The target was a bacterial DUF1971 domain-containing protein, possibly a single domain of a longer chain. Its site spanned strands, loops and a short stretch of helix, mixing aromatic side chains and prolines with several lysines. The binder was a nanobody.

Target sequence: MISPVLPGNVQKYAETPMFTETSVPKKLLGLDDNKPGVWGRIVVIQGQLDYIIPGSPEQRYRLSPEQYGIIRPTELHRVELVGNVRFKVEFLKKGKGAEA

Starting nanobody: QVQLVETGGGLVQPGGSLRLSCTASGFTVSDATMNWVRQAPGKGLEWLSGISAGEGVPYYADSVKGRFTISRDNAKNTLYLQMNSLQPDDTAVYFCAKDRSYWGPPASEEDLDIWGQGTQVTVSS

Folding the sequences together gives this model.
């Protein structure tokens, strides 16, 4: 199974506050998607979190400080709590004027 | 009739604080992803912060993270921007804007379909 990767031509432009197992948005626990052209990166600072892409079969990635989650534009996804966690979501898009 | 009206701008000294308000009519502010954007004199638009529809997850551009706080009061149908530690380069017209999409920061200003007329913030000693 090949893990998702970010394109080389995107740059971070926004981020959420830090979330914990008690503050994680309900939207992330249910099925959600990003806008066209907007990539997400789930950055775990402490603990673990599962990133799930629905399907037959379901794709499941265990996230940790050593393993980012990658949210592709428009791809349905959700997260599942494993235990105590601290994480944030970064947003990335293609840069202006300098990109191929 | 859909409308956004910004208030709370003004003149402030460097290091000061202001709270901007944006009152919506014609739609419920918590049903939309809402944003603050500014335009400094002679410059293009700069997106600053957004707050998601529903549960109200905030997100920020790096340039204002830690200094600005977005919030909303659903009972008053009003979006806020608390701006602290203001400096002269924060001088701009500040707009609130509704995102045409549901979630996340705008990819470009074309994602923002309803704009207020703006409120001037001037930071000068």

All structures and binding outcomes described here were computed, not measured. Each round mutated the working design, the best one so far, and was judged against it. Residues are numbered sequentially along each chain, not by an antibody scheme.

Round 1 tried p.Tyr59Trp + p.Ser108Tyr. Tyr59 in CDR2 grazed target Glu15 and Thr16, while Ser108 in CDR3 had no stable contact. Predicted binding was essentially unchanged, so the starting design stayed. Trp59 reached target Phe91, Tyr108 found no partner, and binder Pro106 lost its backbone hydrogen bond to target Tyr13. The gain and loss may have cancelled.

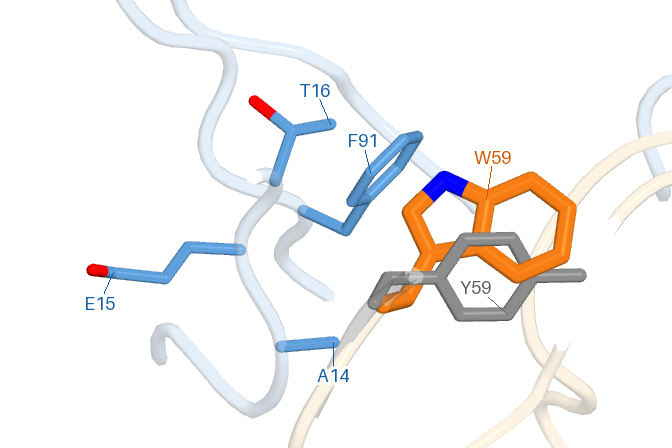
Close-up of p.Tyr59Trp near target Glu15, Thr16 and Phe91, with the old side chain gray, the new one orange and target residues blue. In every panel, a dashed line is a polar contact in that particular model; the text follows the consensus of the predictions, so the two can differ.

Round 2 made p.Asp99Trp + p.Ser101Lys in CDR3, where Asp99 formed a salt bridge with target Lys35 and Ser101 rested against the same lysine. Computed binding went down sharply, and the nanobody could not be placed reliably. Removing a negative charge and adding a positive one beside a lysine probably turned attraction into repulsion.

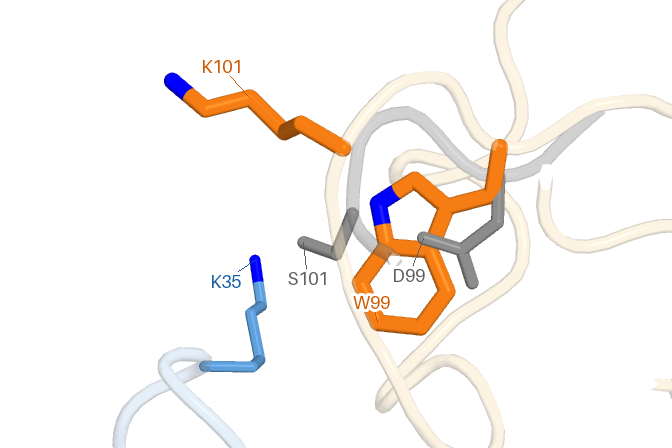
The mutations p.Asp99Trp + p.Ser101Lys beside target Lys35.

In round 3, p.Trp103Tyr changed a CDR3 residue lying against target Lys27. Predicted binding improved, and this became the working design. Tyr103 kept the contact, and binder Ser101 gained a hydrogen bond to target Lys35, while the backbones of binder Gly104 and Pro105 lost theirs. The smaller ring may have let the loop settle more comfortably while still covering the hydrocarbon stem of target Lys27.

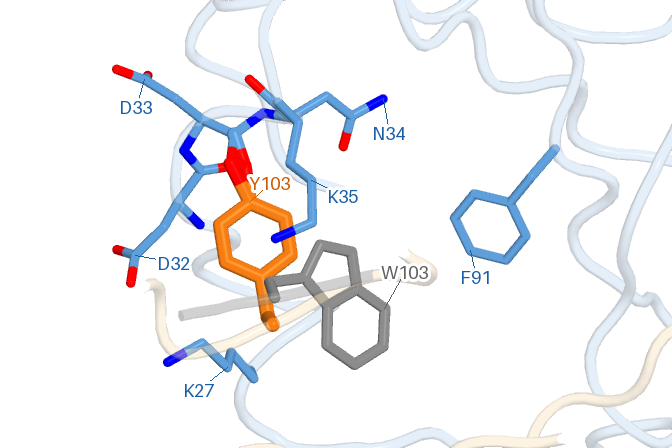
The mutation p.Trp103Tyr near target Lys27, Asp33 and Lys35.

Round 4 introduced p.Pro105Met. This CDR3 proline nestled against target Tyr13, Ala14 and Phe91, and its backbone hydrogen-bonded to that tyrosine. Predicted binding was greatly reduced, with no dependable model of the complex. Proline's compact ring likely both fitted this patch and shaped the loop, which a flexible methionine would struggle to do.

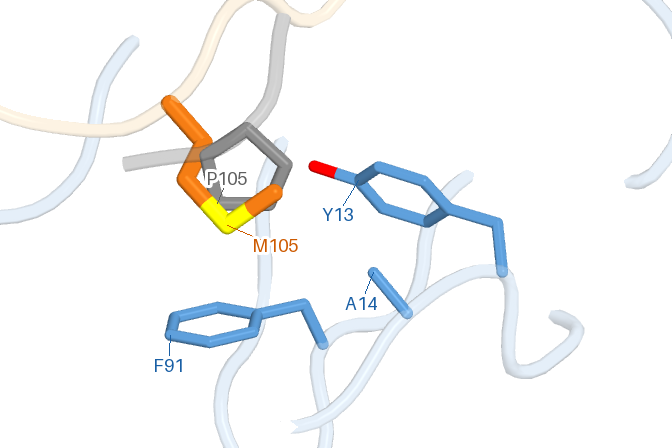
The mutation p.Pro105Met with target Tyr13, Ala14 and Phe91.

Round 5 combined p.Asp99Lys + p.Pro105Leu, replacing the salt-bridge partner of target Lys35 and the proline on the aromatic patch. Computed binding fell steeply, and no convincing bound arrangement emerged. Charge repulsion and a distorted loop were both plausible causes.

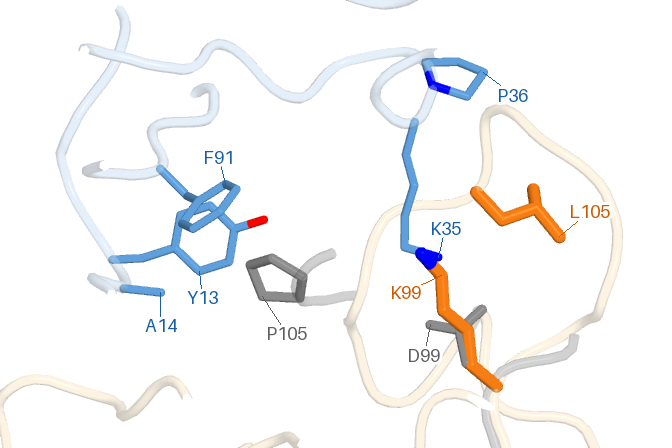
The p.Asp99Lys + p.Pro105Leu variant laid onto the earlier design's pose, near target Tyr13, Lys35 and Phe91.

In round 6, p.Glu55Gln altered a CDR2 residue that touched target Pro25 and Lys26 and hydrogen-bonded to the backbone of target Lys26 and Lys27. Predicted binding was reduced. Gln55 kept all those contacts, which suggests that the negative charge itself was useful beside the two lysines.

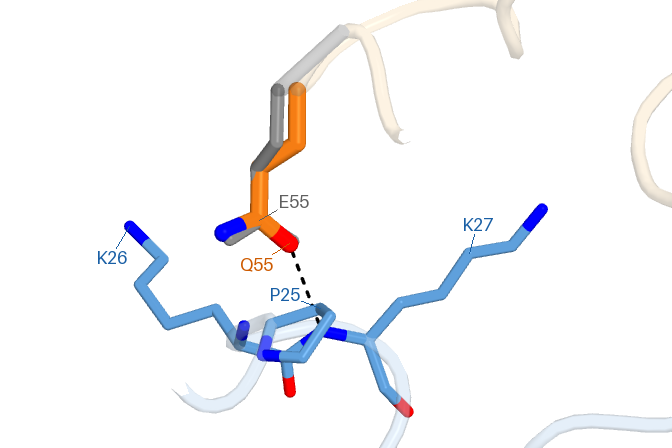
The mutation p.Glu55Gln beside target Pro25, Lys26 and Lys27.

Round 7 tested p.Val57Lys + p.Asp111Glu. Val57 in CDR2 sat against target Phe19 and Pro25, and Asp111 in CDR3 just reached target Lys35. There was a large drop in computed binding, and the nanobody's position became uncertain. A charged lysine would probably be costly on that hydrophobic surface, although this round did not separate the mutations.

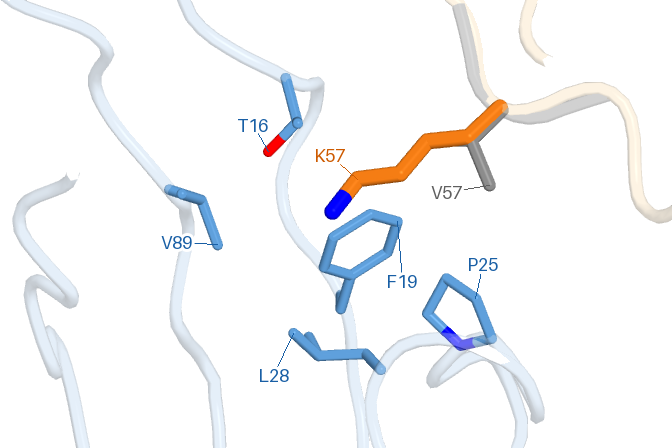
The mutation p.Val57Lys laid onto the earlier design's pose, near target Phe19, Pro25 and Leu28.

Round 8 brought p.Tyr59Asn + p.Tyr103Gly, replacing one ring that skimmed target Glu15 and Thr16 and another that covered target Lys27. Predicted binding was much reduced, leaving no trustworthy structure. Lost aromatic surface and a floppier CDR3 may both have contributed.

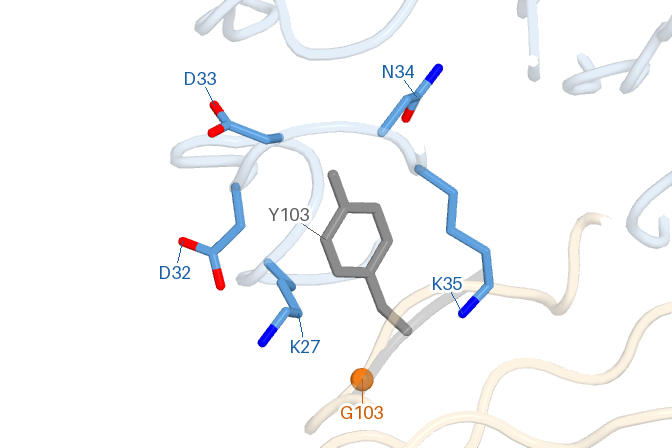
The mutation p.Tyr103Gly laid onto the earlier design's pose, near target Lys27, Asp33 and Lys35.

Round 9 tried p.Pro58Leu + p.Pro106Ala. Pro58 in CDR2 leaned on target Pro17, and Pro106 in CDR3 made a backbone hydrogen bond to target Tyr13. Computed binding went up, and both mutations joined the working design. Leu58 stayed on target Pro17, while Ala106 only brushed target Tyr13 and Lys35. Binder Tyr59 now packed against target Phe91 and binder Asp111 against target Lys35, though binder Val57 left target Phe19. Removing two rigid prolines may have let both loops adjust, but neither mutation could be credited alone.

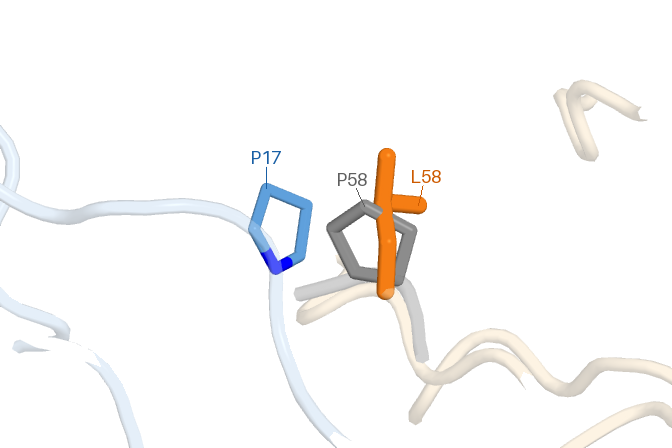
The mutation p.Pro58Leu beside target Pro17.

Round 10 applied p.Leu58Pro + p.Tyr103Trp, restoring two starting residues. Leu58 had touched target Pro17, and Tyr103 target Lys27 and Lys35. Predicted binding was strongly reduced. The restored residues still met target Pro17 and Lys27, respectively. Target Lys35 regained hydrogen bonds to the backbones of binder Gly104 and Pro105 but lost its packing with binder Asp111. Apparently Ala106 was not enough without Leu58, Tyr103 or both.

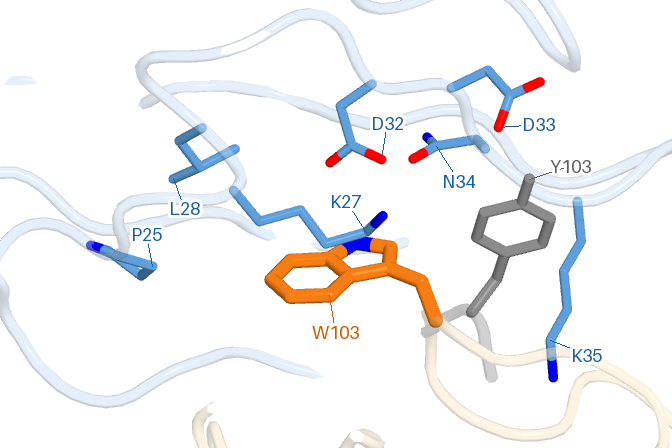
The mutation p.Tyr103Trp near target Pro25, Lys27 and Lys35.

In round 11 came p.Gly54Glu + p.Tyr102Ala. Gly54 in CDR2 had no lasting contact, and Tyr102 in CDR3 lightly touched target Lys27. Predicted binding improved, and the pair was carried forward. Neither new residue engaged the target consistently, so the contacts did not explain the gain. Extra negative charge near a lysine-rich site was one possibility.

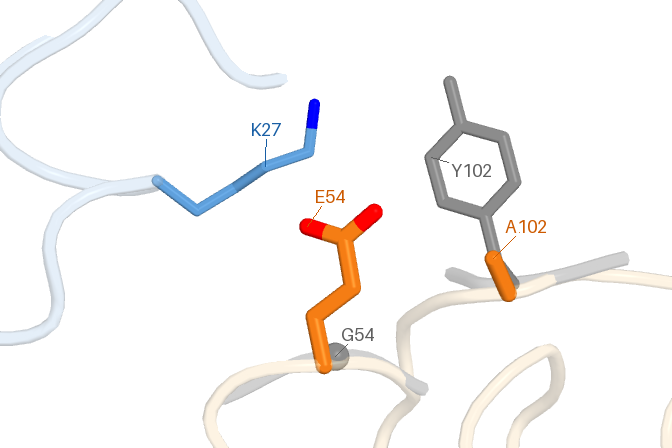
The mutations p.Gly54Glu + p.Tyr102Ala with target Lys27.

Round 12 made p.Asp111Glu alone, lengthening a side chain that by now both packed and formed a salt bridge with target Lys35. Computed binding held about level, and Asp111 was retained. Glu111 kept both interactions, and the backbones of binder Gly104 and Pro105 gained hydrogen bonds to that lysine. Either acid seemed acceptable, making p.Val57Lys the likelier problem in round 7, albeit in a different background.

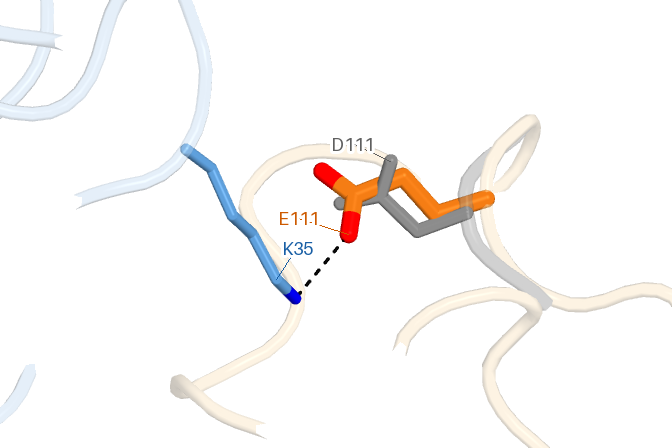
The mutation p.Asp111Glu beside target Lys35.

Round 13 tested p.Tyr103Lys + p.Pro105Glu, changing the tyrosine on target Lys27 and the proline on target Tyr13, Ala14 and Phe91. Computed binding dropped heavily, and the complex could not be modelled with confidence. One mutation risked setting lysine against lysine, and the other risked burying an acid among aromatic rings.

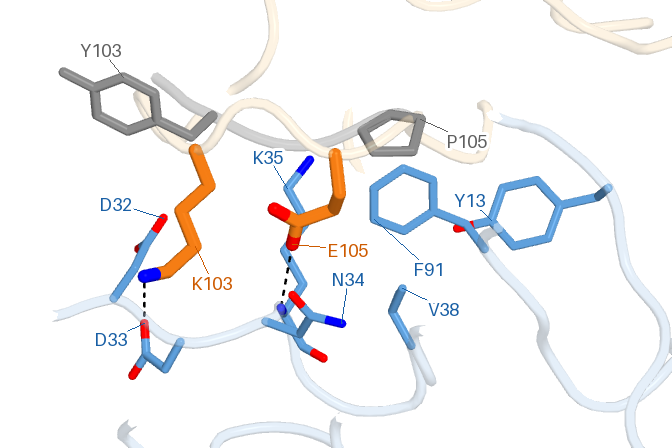
The mutations p.Tyr103Lys + p.Pro105Glu near target Tyr13, Asp33, Lys35 and Phe91.

Round 14 introduced p.Ala107Gly + p.Ser108Thr in CDR3. The backbone of Ala107 hydrogen-bonded to target Lys93, which Ser108 scarcely reached. Predicted binding was greatly reduced. Yet Gly107 kept the bond, Thr108 met target Glu99, and binder Gly104 and Pro105 gained backbone bonds to target Lys35. The contacts did not account for the loss, though glycine may have made the loop costlier to hold in shape.

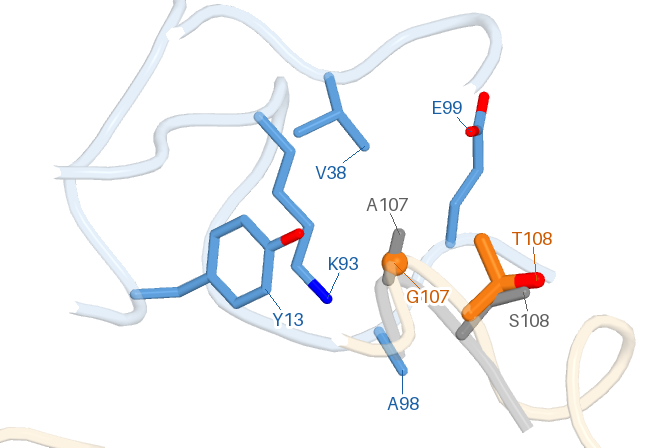
The mutations p.Ala107Gly + p.Ser108Thr near target Tyr13, Lys93 and Glu99.

In round 15, p.Val57Asn + p.Gly104Asp replaced the valine resting on target Pro25 and a CDR3 glycine at the edge of target Lys35. Computed binding went far down, with no reliable placement of the nanobody. Polar asparagine may have suited the hydrophobic patch poorly, or the loop may have needed glycine's small size and backbone freedom.

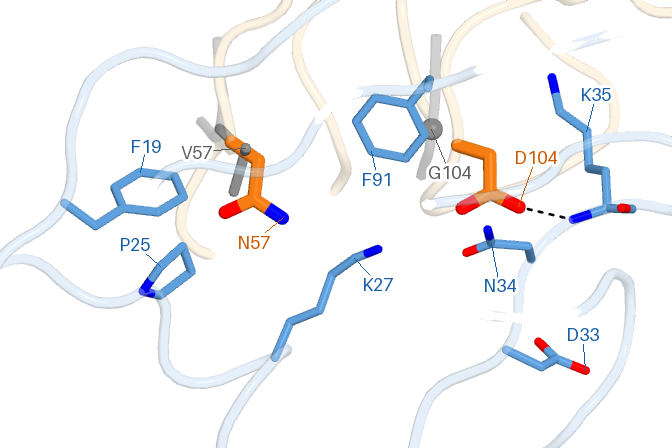
The mutations p.Val57Asn + p.Gly104Asp near target Phe19, Pro25 and Lys35.

Round 16 tried p.Tyr59Thr, at a ring now lying against target Thr16 and Phe91. The result was reduced predicted binding. Thr59 touched target Glu15 and Phe91, and binder Asp111 lost its packing with target Lys35. The short side chain probably covered this surface less fully than tyrosine.

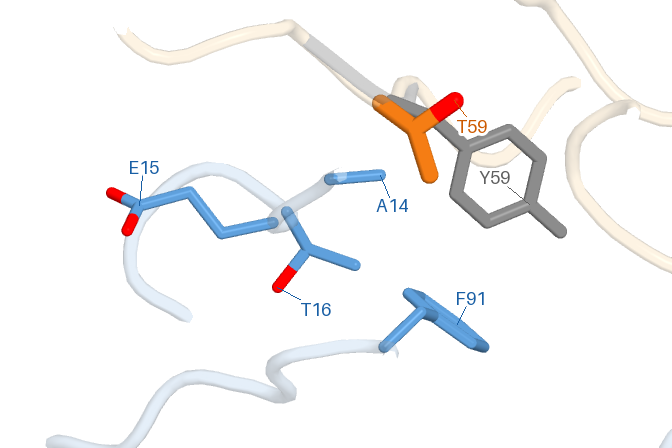
The mutation p.Tyr59Thr with target Glu15, Thr16 and Phe91.

Round 17 paired p.Pro105Arg + p.Asp111Glu, at the proline on the target's aromatic patch and an acid bridging to target Lys35. Predicted binding was severely reduced, and no credible complex formed in the model. Since p.Asp111Glu alone had been neutral, the long, charged arginine was the likely cause.

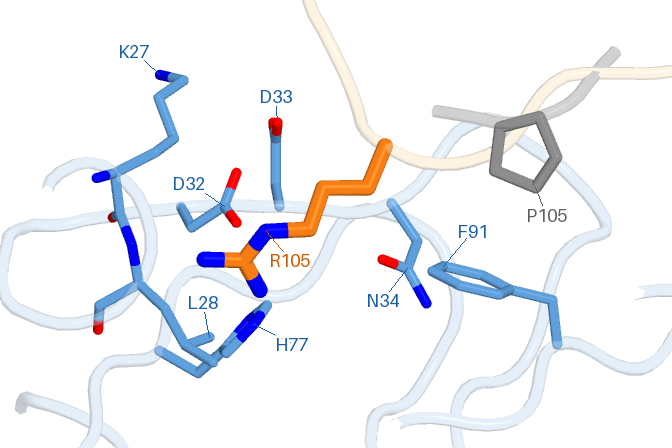
The mutation p.Pro105Arg laid onto the earlier design's pose, near target Lys27, Asp32, His77 and Phe91.

Round 18 made p.Leu58Lys + p.Tyr59Trp, where Leu58 covered target Pro17 and Tyr59 covered target Thr16 and Phe91. Computed binding went down by a wide margin. Trp59 kept both partners, but Lys58 made only glancing contact with target Glu15, Thr16 and Pro17. Tryptophan had appeared tolerable in round 1, so suspicion fell on the lysine's lost packing and added positive charge.

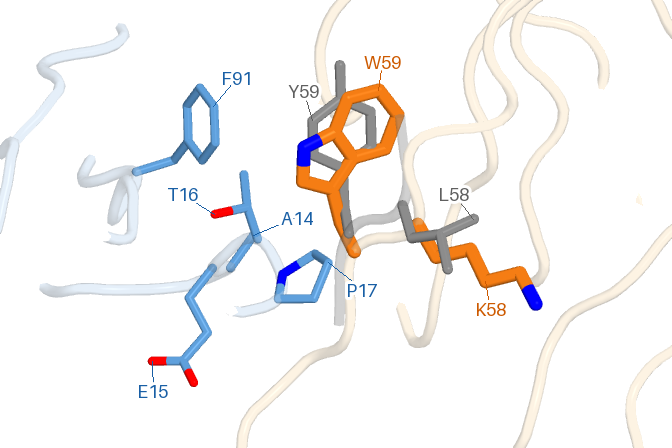
The mutations p.Leu58Lys + p.Tyr59Trp near target Thr16, Pro17 and Phe91.

Round 19 tested p.Leu58Ile + p.Tyr103Gln, at the residues touching target Pro17 and Lys27, respectively. Predicted binding was reduced. Ile58 stayed on the proline. Gln103 left target Lys27 to lie against target Lys35 and hydrogen-bond with target Asp33 and the backbone of target Asn34, while binder Ser101 gained a bond to target Lys35. Such bonds compete with water and may not have repaid the lost ring, although isoleucine's different shape could also have mattered.

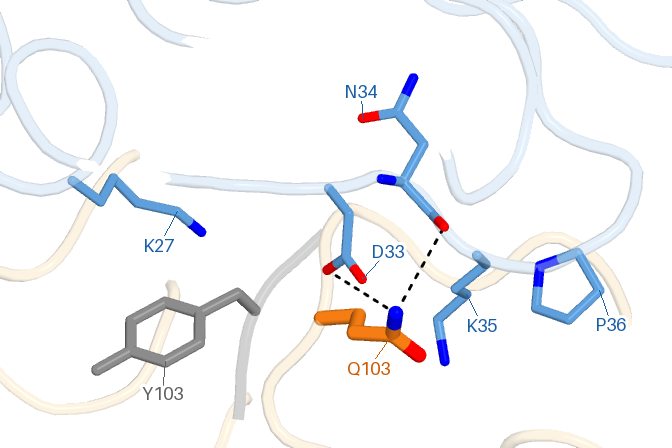
The mutation p.Tyr103Gln near target Lys27, Asp33, Asn34 and Lys35.

The best design overall was the working design from round 11, carrying p.Gly54Glu + p.Pro58Leu + p.Tyr102Ala + p.Trp103Tyr + p.Pro106Ala. Its predicted binding was greatly improved over the start, and its interface was modelled with confidence.

Final nanobody: QVQLVETGGGLVQPGGSLRLSCTASGFTVSDATMNWVRQAPGKGLEWLSGISAEEGVLYYADSVKGRFTISRDNAKNTLYLQMNSLQPDDTAVYFCAKDRSAYGPAASEEDLDIWGQGTQVTVSS

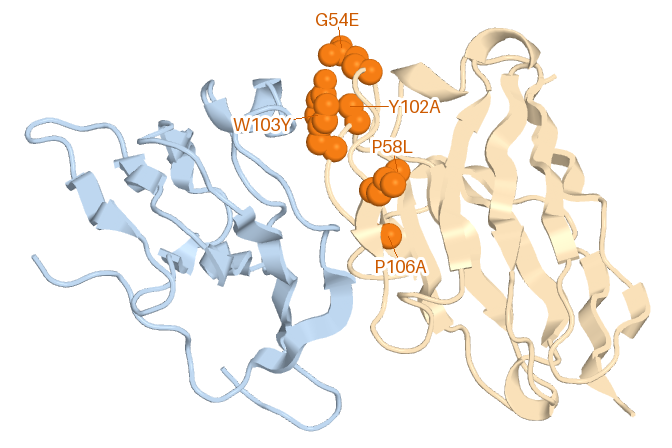
The whole final complex, with the target pale blue, the binder pale orange and the side chains that differ from the start as orange spheres.

Against this target, the predictions favor acids facing the lysines: binder Glu55 beside target Lys26 and Lys27, and binder Asp99, with either acid at position 111, beside target Lys35. In CDR2 they favor hydrophobic Val57 and Leu58 on target Pro25 and Pro17, and an aromatic ring at position 59 on target Thr16 and Phe91. In CDR3 they favor Tyr103 on target Lys27, Pro105 on target Tyr13, Ala14 and Phe91, and Ala107 with its backbone bond to target Lys93.

The nanobody's framework, which was never mutated, completed the modelled interface. Trp47 rested on target Ala14, Tyr60 paired its backbone with that of target Glu15, and Asp62 and Lys65 formed salt bridges with target Lys12 and Glu15, respectively.

The predictions argue against replacing binder Pro105, putting polar residues at position 57, removing the rings at positions 59 and 103, or adding positive charge or glycine to the contact loops, though much of that evidence came from paired mutations. Overall, they favor matched charges and snug nonpolar packing over simply adding hydrogen bonds.